# Recognition of an *Aureobasidium* Cupin by an Antibody Fv

The most distinctive residue of this site is an arginine. It sits in a loop of the target, a cupin 2 conserved barrel domain-containing protein from *Aureobasidium*, and it offers its positive charge to the binder. The binder is an antibody Fv, a heavy chain (H:) paired with a light chain (L:). Structures and binding effects alike were computed, not measured; however plausible, they are only predictions.

Target sequence, possibly one domain of the protein: MAPKSRKEAEAEVRGWGFSHVFTWTDRPNAHYPPHTHAGVTTHLVLKGSLTLTYPDDPDPRKEQCHVGDRFDVDANKCHEVWIGPEGCTYVIGE

Starting design, heavy and light chains: VH: QVQLQESGPGLVKPSETLSLTCAVSGHSFYSGDEWGWIRQPPGRGLEWIGSILNLARTFTNPSLKSRATISVDTSKNQFSLKLNSVTAADTAVYYCARFAIPPDRREYWGQGTLVTVSS VL: DIQLTQSPSFLSASVGDRVTIICRASQGIDSSVAWYQQKPGKAPKLLIYAVDNLASGVPSRFSGSGSGTEFTLTISSLQPEDFATYYCQQSDLDSWTFGQGTKVEIK

Backbone model:
Amino acid sequence: MAPKSRKEAEAEVRGWGFSHVFTWTDRPNAHYPPHTHAGVTTHLVLKGSLTLTYPDDPDPRKEQCHVGDRFDVDANKCHEVWIGPEGCTYVIGE
Amino acid sequence: QVQLQESGPGLVKPSETLSLTCAVSGHSFYSGDEWGWIRQPPGRGLEWIGSILNLARTFTNPSLKSRATISVDTSKNQFSLKLNSVTAADTAVYYCARFAIPPDRREYWGQGTLVTVSS
Amino acid sequence: DIQLTQSPSFLSASVGDRVTIICRASQGIDSSVAWYQQKPGKAPKLLIYAVDNLASGVPSRFSGSGSGTEFTLTISSLQPEDFATYYCQQSDLDSWTFGQGTKVEIK
């Protein structure tokens, strides 16, 4: 199965119903401390990996995401992200 | 609104160290953002010097090798550039900037400060 | 290190013209391409990020496109306030690079 191109992946995320869609690449081991967004966001991993946690959950667990994985974050849901050692490229939908 | 302001000596002698500070106001540091230094020689294009991420991880333009050091002082809400062993080629307008995380995606730049390297 | 070369380095255009600036990269870039506008005596201003996304407050006459090693900034109808120098920028690898700039002047 051929890797999904940026344009194909962005089209897929638009097809999920997100109107503002773009691709982002983070540096290896980048850290996003706990933060929120005003609206629902979706993320589709194209390259590399990341780890996600919801620190305000009662028993927060880390979830690892790899190529092809999707995760959505609810509006105003506090989350924290660590980018994998190879970096991460992912499509964001808002 | 977030504002960035460069400060430091406008004149530096060759072989000495260029030192600049960027004061950040209107917002506290978010360590998930990337904070950087960019310069522009008079009449020339833009050159990224380096950045600091997560208050500790630095990335530096290979052309500046290990001459450039970027650091953060969170108690003063400032970050700084040191550029060692300067020559006339280091004469430029120096800008500090905040490069936003994806949700914000807004950039903020200082007004720039001219640093002249001359005897 | 990824080198960026802009074409043209200089152009003269009239208000209302469609302007196209090309940025060519020495290696392929996934998505970490931005465009900046700079007026004399001012800091650069972000116009386009992630290849084709308008920055907040930027007029819709600006657009970006491209993939691989070629990226384009288009101004659909040049306005008097658009006379400036434009830079492409990439951040796909550890280091950031800028194109050499394209100066847009009024004819």

Numbering runs sequentially along each chain shown. Residues prefixed H: or L: belong to the binder; those without a prefix belong to the target.

The arginine is Arg27. In the starting model, H:Glu34 of CDR-H1 formed a salt bridge with it and H:Phe59 of CDR-H2 packed against it. CDR-H2 also followed the neighboring stretch from Pro28 to His31. CDR-H3 lay over the strand residues Phe22, Trp24 and Ile92, and H:Arg105 paired with the acidic Glu94. At the far edge, L:Asp52 met Arg6 on a helix and L:Asp30 met Lys47.

## H:Y30Q/H:R57F

The H:Y30Q/H:R57F variant is thought to leave this binder about as able to bind the target as before. H:Tyr30, in CDR-H1, had no steady target contact, and neither did its glutamine replacement. In CDR-H2, the side chain of H:Arg57 had hydrogen-bonded to the backbone of Pro28 and Asn29, whereas H:Phe57 packed on Asn29. That packing, with a new hydrogen bond from H:Asn54 to the Asn29 backbone, may have offset the loss. The starting design remained the current lead.

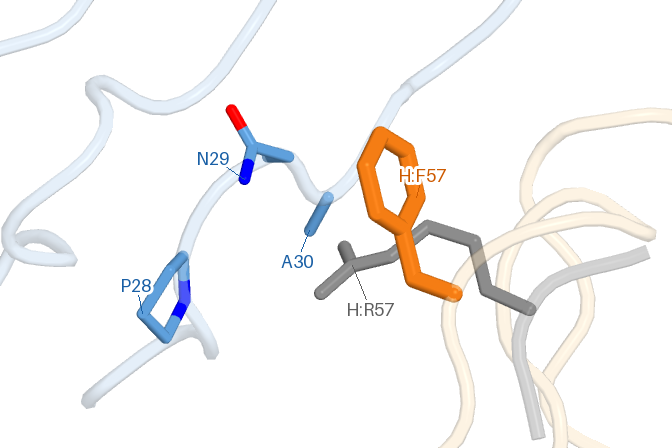
Close-up of H:R57F near Pro28, Asn29 and Ala30, with the old side chain in gray, the new one in orange and the target's residues in blue. Each close-up shows one of several predicted models, with close polar atoms joined by dashes; the text goes by what most predictions agree on, which may be fewer bonds.

## H:R105G/L:D92N

In the H:R105G/L:D92N variant, recognition of the target was predicted to be far poorer. H:Arg105, in CDR-H3, had packed on Phe22 and formed a salt bridge with Glu94; glycine, lacking a side chain, did neither. In CDR-L3, L:Asp92 had only grazed Thr25, and L:Asn92 only grazed Arg27. The unanswered charge of Glu94 probably contributed, but the two changes were not tested apart. Neither was kept.

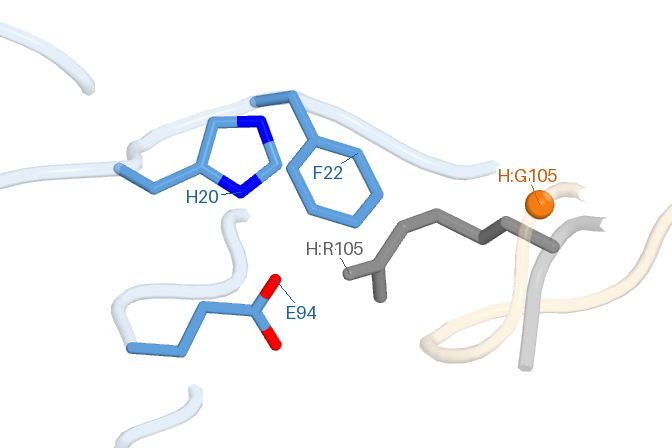
Close-up of H:R105G near His20, Phe22 and Glu94.

## H:R57L/H:F59Y

In this model, H:R57L/H:F59Y appears to leave the binder about equally good at binding the target. H:Leu57 gave up the arginine's hydrogen bonds to the backbone of Pro28 and Asn29 and packed on Asn29 instead. H:Tyr59 still packed on Arg27, as phenylalanine had, and its side chain added a hydrogen bond to the Pro28 backbone. This new bond may have made up for part of what H:Arg57 had supplied. The lead did not change.

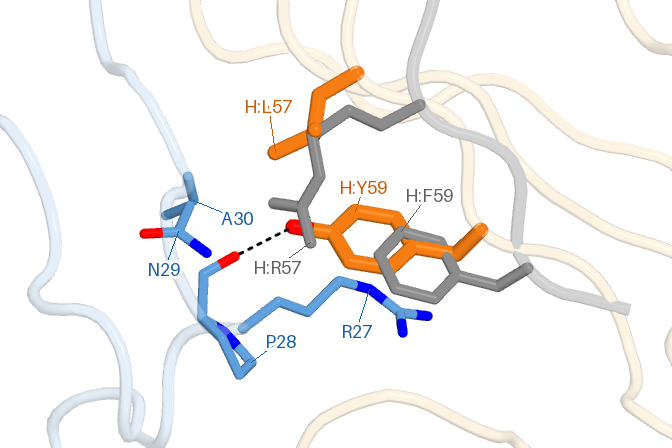
Close-up of H:R57L/H:F59Y near Arg27, Pro28, Asn29 and Ala30.

## H:N54Y/H:F59Q

The predicted consequence of H:N54Y/H:F59Q for complex formation with the target was a loss. H:Asn54, in CDR-H2, had packed on His31 and hydrogen-bonded to its backbone. H:Tyr54 turned to the stretch from Arg27 to Ala30, packing along it and hydrogen-bonding to the backbone of Arg27 and Pro28. H:Gln59 kept the packing on Arg27 and added a hydrogen bond, while H:Arg57 lost its bond to the Asn29 backbone. The contacts do not plainly explain the loss, though giving up His31 may have mattered. The variant was set aside.

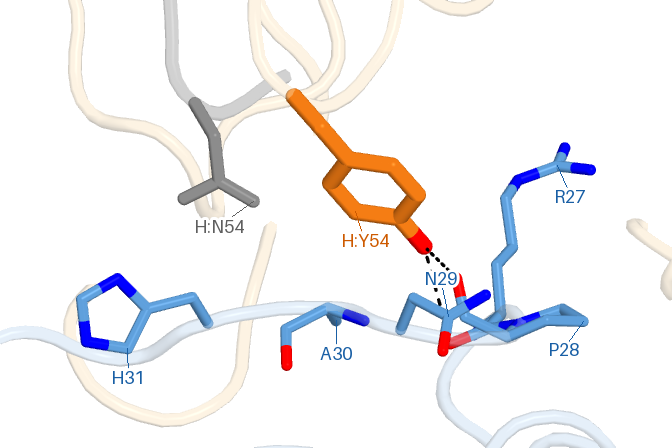
Close-up of H:N54Y near Arg27, Pro28, Asn29, Ala30 and His31.

## H:F59M/L:Y49W

The H:F59M/L:Y49W variant is thought to leave this binder about as able to bind the target as the current lead. H:Met59 packed on Arg27 just as phenylalanine had. L:Tyr49, a framework residue, had packed on Phe22 and hydrogen-bonded to His20; L:Trp49 lost that bond but packed on both Phe22 and Trp24. Contacts from H:Arg57, H:Ile101 and H:Pro102 to Asn29, Tyr32 and Ile92 also fell away. The larger aromatic surface of tryptophan may have compensated. The starting design was still the lead.

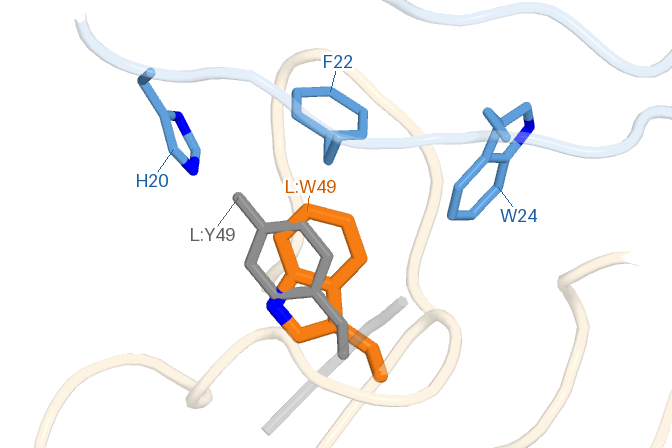
Close-up of L:Y49W near His20, Phe22 and Trp24.

## H:R105K/L:V51I

In the H:R105K/L:V51I variant, recognition of the target was predicted to be better. H:Lys105 preserved both roles of the arginine, packing on Phe22 and forming a salt bridge with Glu94. In CDR-L2, L:Ile51 packed on Arg6, as valine had. The visible gains were at H:Pro103, which now also packed on Tyr32 and His35. Both changes conserved the character of the side chain, and the contacts do not show which one helped. Together they became the current lead.

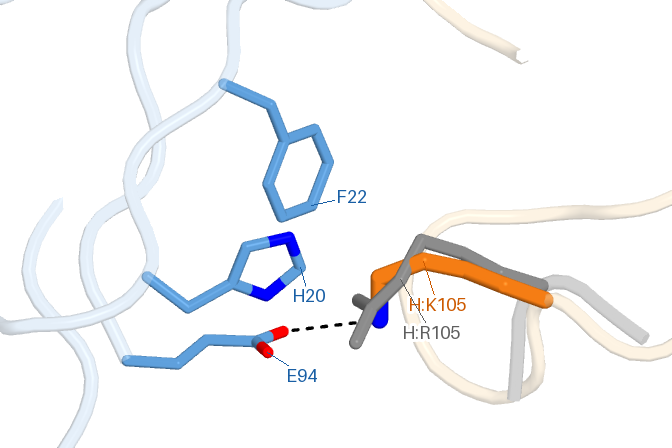
Close-up of H:R105K near His20, Phe22 and Glu94.

## H:E34A/L:S95D

In this model, H:E34A/L:S95D appears to leave the binder far worse at binding the target. H:Glu34 had held Arg27 in a salt bridge; H:Ala34 had no steady contact. L:Ser95, in CDR-L3, had only brushed Arg27, and L:Asp95 did not settle on anything. The whole pose shifted: H:Asn54 left His31, and H:Arg57 exchanged the Pro28 backbone for packing on Pro33. Removing the negative charge that faced Arg27 probably contributed, although the effect of L:Asp95 was not separated. The lead stood.

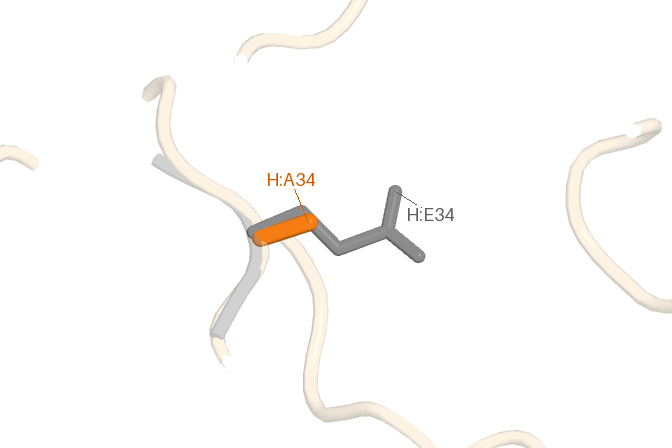
Close-up of H:E34A, with the old binder laid onto the new pose and no target residue close enough to be drawn.

## H:A100I/L:D94T

The predicted consequence of H:A100I/L:D94T for complex formation with the target was a gain. H:Ala100, in CDR-H3, had hardly met Trp24, whereas H:Ile100 packed on it. In CDR-L3, position 94 hydrogen-bonded to Arg27 through its own backbone, and this survived the change from aspartate to threonine. A larger hydrophobic side chain probably suits the broad aromatic surface of Trp24, but the share due to threonine is unknown. Both changes entered the lead.

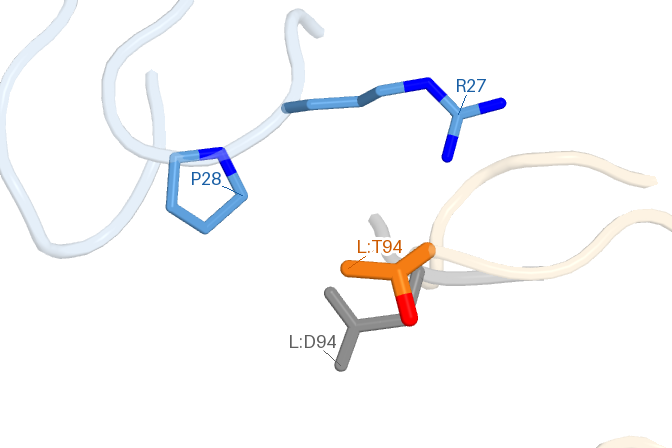
Close-up of L:D94T near Arg27 and Pro28.

## L:S32G/L:D92H

The L:S32G/L:D92H variant is thought to leave this binder less able to bind the target. L:Ser32, in CDR-L1, and L:Asp92, in CDR-L3, had each made only marginal contact with Thr25; L:Gly32 and L:His92 made no steady contact at all. H:Tyr30 also lost a hydrogen bond to the Pro33 backbone that it made in the current lead, while H:Pro102 gained Phe22 and L:Trp96 gained Arg27. These small exchanges do not firmly explain the result. The lead was unchanged.

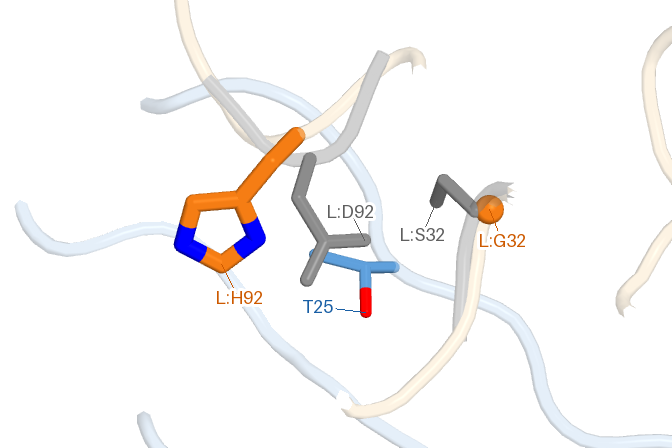
Close-up of L:S32G/L:D92H near Thr25.

## H:S31I/H:R57D

In the H:S31I/H:R57D variant, recognition of the target was predicted to be poorer. H:Ile31, in CDR-H1, packed on Tyr32, Pro33 and His35, where serine had only skimmed Pro33. H:Asp57 replaced the arginine's hydrogen bonds to the backbone of Pro28 and Asn29 with one to the backbone of His31. Meanwhile H:Tyr30 lost Pro33 and H:Ile100 lost Trp24. Those losses may have outweighed the new hydrophobic contacts of H:Ile31. Neither change was carried forward.

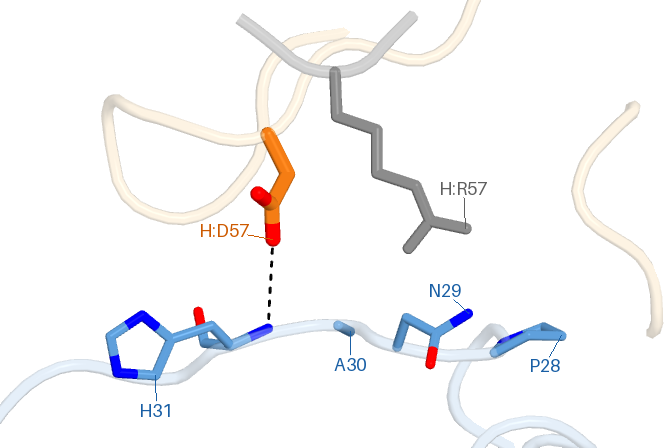
Close-up of H:R57D near Pro28, Asn29, Ala30 and His31.

## H:Y30H/H:E34D

In this model, H:Y30H/H:E34D appears to leave the binder worse at binding the target. H:Tyr30 had packed on Pro33 and hydrogen-bonded to its backbone and to His35; H:His30 had no steady contact. H:Asp34 kept the negative charge of glutamate but lost the salt bridge with Arg27. Aspartate is shorter and may not reach the arginine, though the two changes in CDR-H1 cannot be weighed separately. The lead kept both original residues.

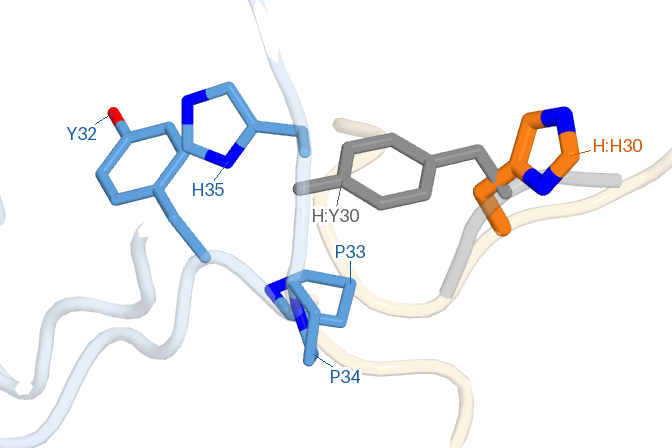
Close-up of H:Y30H near Tyr32, Pro33, Pro34 and His35.

## H:I101S/H:P103I

The predicted consequence of H:I101S/H:P103I for complex formation with the target was essentially no difference. H:Ile101, in CDR-H3, had packed on Tyr32, while H:Ser101 only skirted Trp24. H:Ile103 packed on Tyr32 and His35, just as proline had. Nearby, H:Pro102 exchanged Ile92 for Phe22, and H:Lys105 gained His20. Continued hydrophobic cover of Tyr32 from position 103 may explain why the loss at 101 was tolerated. The lead was retained.

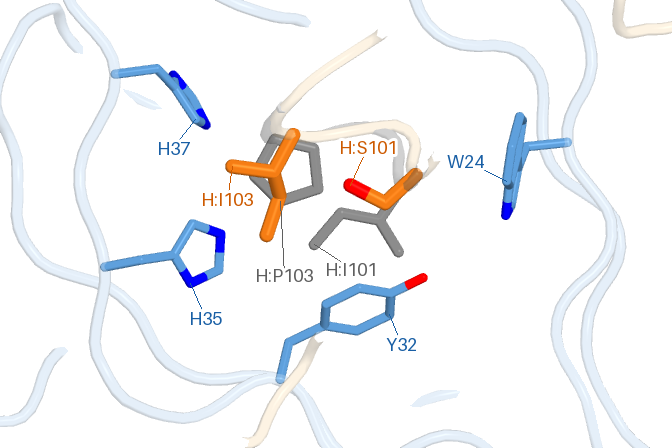
Close-up of H:I101S/H:P103I near Trp24, Tyr32, His35 and His37.

## H:P102L/H:K105H

The H:P102L/H:K105H variant is thought to leave this binder far less able to bind the target. H:Pro102 had packed on Trp24, Tyr32 and Ile92; H:Leu102 kept these and added Phe22 and Tyr90. H:His105 still packed on Phe22, but a hydrogen bond to Glu94 replaced lysine's salt bridge. H:Ile101 also lost Tyr32. The extra packing did not rescue the variant, perhaps because histidine, mostly uncharged at neutral pH, answers Glu94 less well than lysine. The lead did not move.

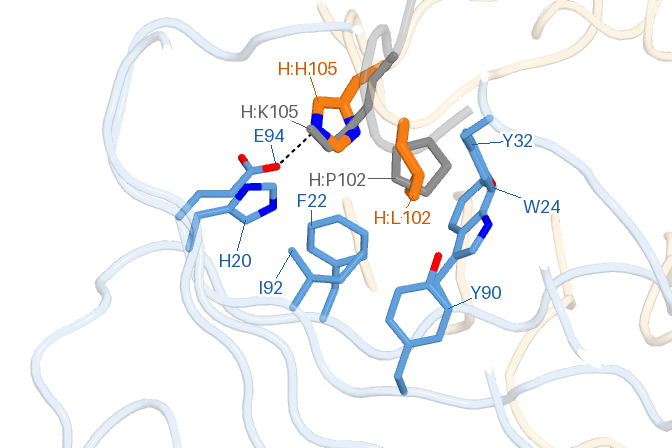
Close-up of H:P102L/H:K105H near His20, Phe22, Trp24, Tyr32, Tyr90, Ile92 and Glu94.

## L:S32N/L:W96I

In the L:S32N/L:W96I variant, recognition of the target was predicted to be better. L:Asn32 packed on Trp24 and Thr25, and its side chain hydrogen-bonded to the Thr25 backbone, where serine had made only slight contact. In CDR-L3, L:Ile96 touched Arg27 as lightly as tryptophan had. L:Ser31 also gained Trp24, while L:Thr94 lost its backbone bond to Arg27. The longer, polar asparagine probably suits this strand, but the effect of L:Ile96 was not isolated. The pair joined the lead.

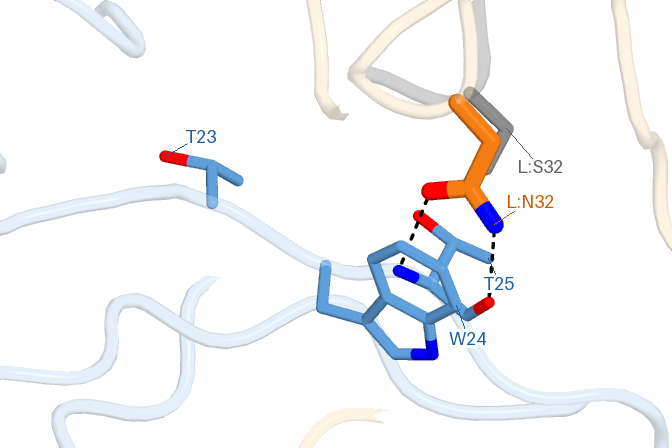
Close-up of L:S32N near Thr23, Trp24 and Thr25.

## H:Y30W/L:L93Y

In this model, H:Y30W/L:L93Y appears to leave the binder neither clearly better nor clearly worse at binding the target. H:Trp30 lost tyrosine's hydrogen bonds to His35 and the Pro33 backbone, but packed on Tyr32, Pro33 and His35. L:Leu93 had packed on Pro28 and hydrogen-bonded to Arg27 through its backbone; L:Tyr93 made only passing contact with Arg27. The wider aromatic face of H:Trp30 may have balanced these losses. The lead stayed in place.

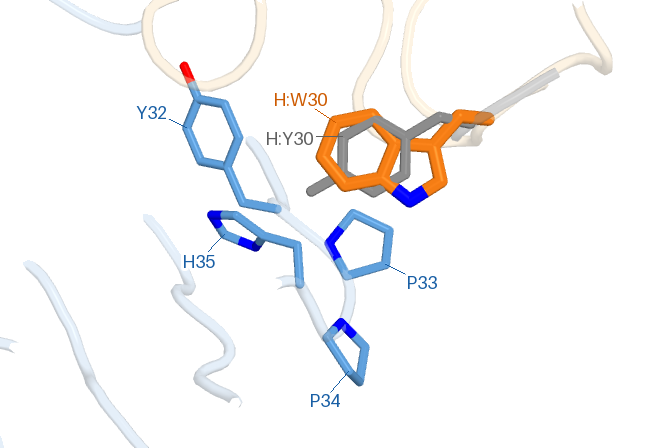
Close-up of H:Y30W near Tyr32, Pro33, Pro34 and His35.

## H:P102L/H:K105H, revisited

The predicted consequence of H:P102L/H:K105H for complex formation with the target, now tested on the newer lead, was a loss, though a less severe one than before. H:Leu102 again spread further, adding Tyr32 and Tyr90 to Phe22, Trp24 and Ile92. H:His105 again replaced the salt bridge with a hydrogen bond to Glu94, and it lost His20. The same inference holds: the weaker charge of histidine may cost more than leucine's packing returns. The lead was left as it was.

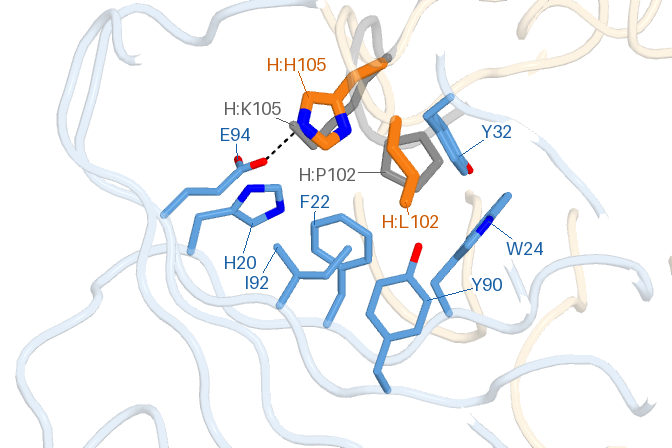
Close-up of H:P102L/H:K105H on the newer lead, near His20, Phe22, Trp24, Tyr32, Tyr90, Ile92 and Glu94.

## The final design

The best design carried H:R105K, L:V51I, H:A100I, L:D94T, L:S32N and L:W96I, and was predicted to bind far better than the starting design.

Final design, heavy and light chains: VH: QVQLQESGPGLVKPSETLSLTCAVSGHSFYSGDEWGWIRQPPGRGLEWIGSILNLARTFTNPSLKSRATISVDTSKNQFSLKLNSVTAADTAVYYCARFIIPPDKREYWGQGTLVTVSS VL: DIQLTQSPSFLSASVGDRVTIICRASQGIDSNVAWYQQKPGKAPKLLIYAIDNLASGVPSRFSGSGSGTEFTLTISSLQPEDFATYYCQQSDLTSITFGQGTKVEIK

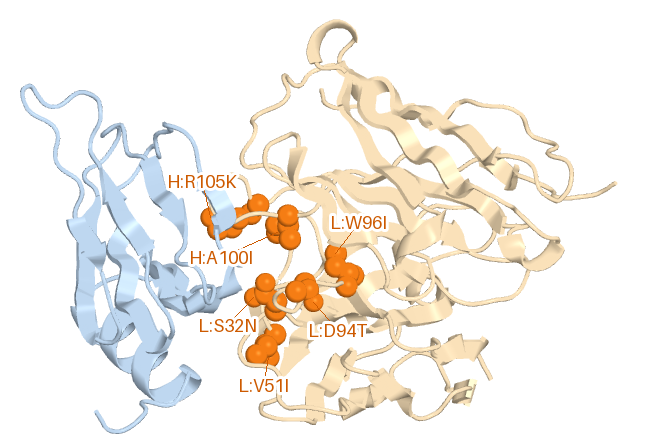
The whole final complex, with the target in pale blue, the binder in pale orange and the side chains that differ from the start as orange spheres.

## What this target wants from a binder

The predictions favor a binder that answers charge at two points. Arg27 calls for glutamate at H:34; the alanine and aspartate variants both lost the salt bridge and fared worse, though each carried a second change. Glu94 calls for a fully charged, basic side chain at H:105. Lysine and arginine both served, while glycine and histidine appeared only in poorer variants.

Between these points the surface favors hydrophobic and aromatic contact. Isoleucine at H:100 suits Trp24, and asparagine at L:32 suits Trp24 and the Thr25 backbone, although each arrived with a partner change. An aromatic residue at H:30, tyrosine or tryptophan, covers Pro33 and His35. Asparagine at H:54 is best kept beside His31.

Other positions are forgiving. H:57 accepted phenylalanine or leucine, and H:59 accepted tyrosine or methionine; aspartate at H:57 is less advisable, though it was tried only alongside H:S31I. The pairings of L:Asp52 with Arg6 and L:Asp30 with Lys47 were never varied, so their worth is untested.

Finally, more contact should not be mistaken for better binding. H:N54Y and H:P102L both widened the packing, yet every variant containing them was predicted to be poorer.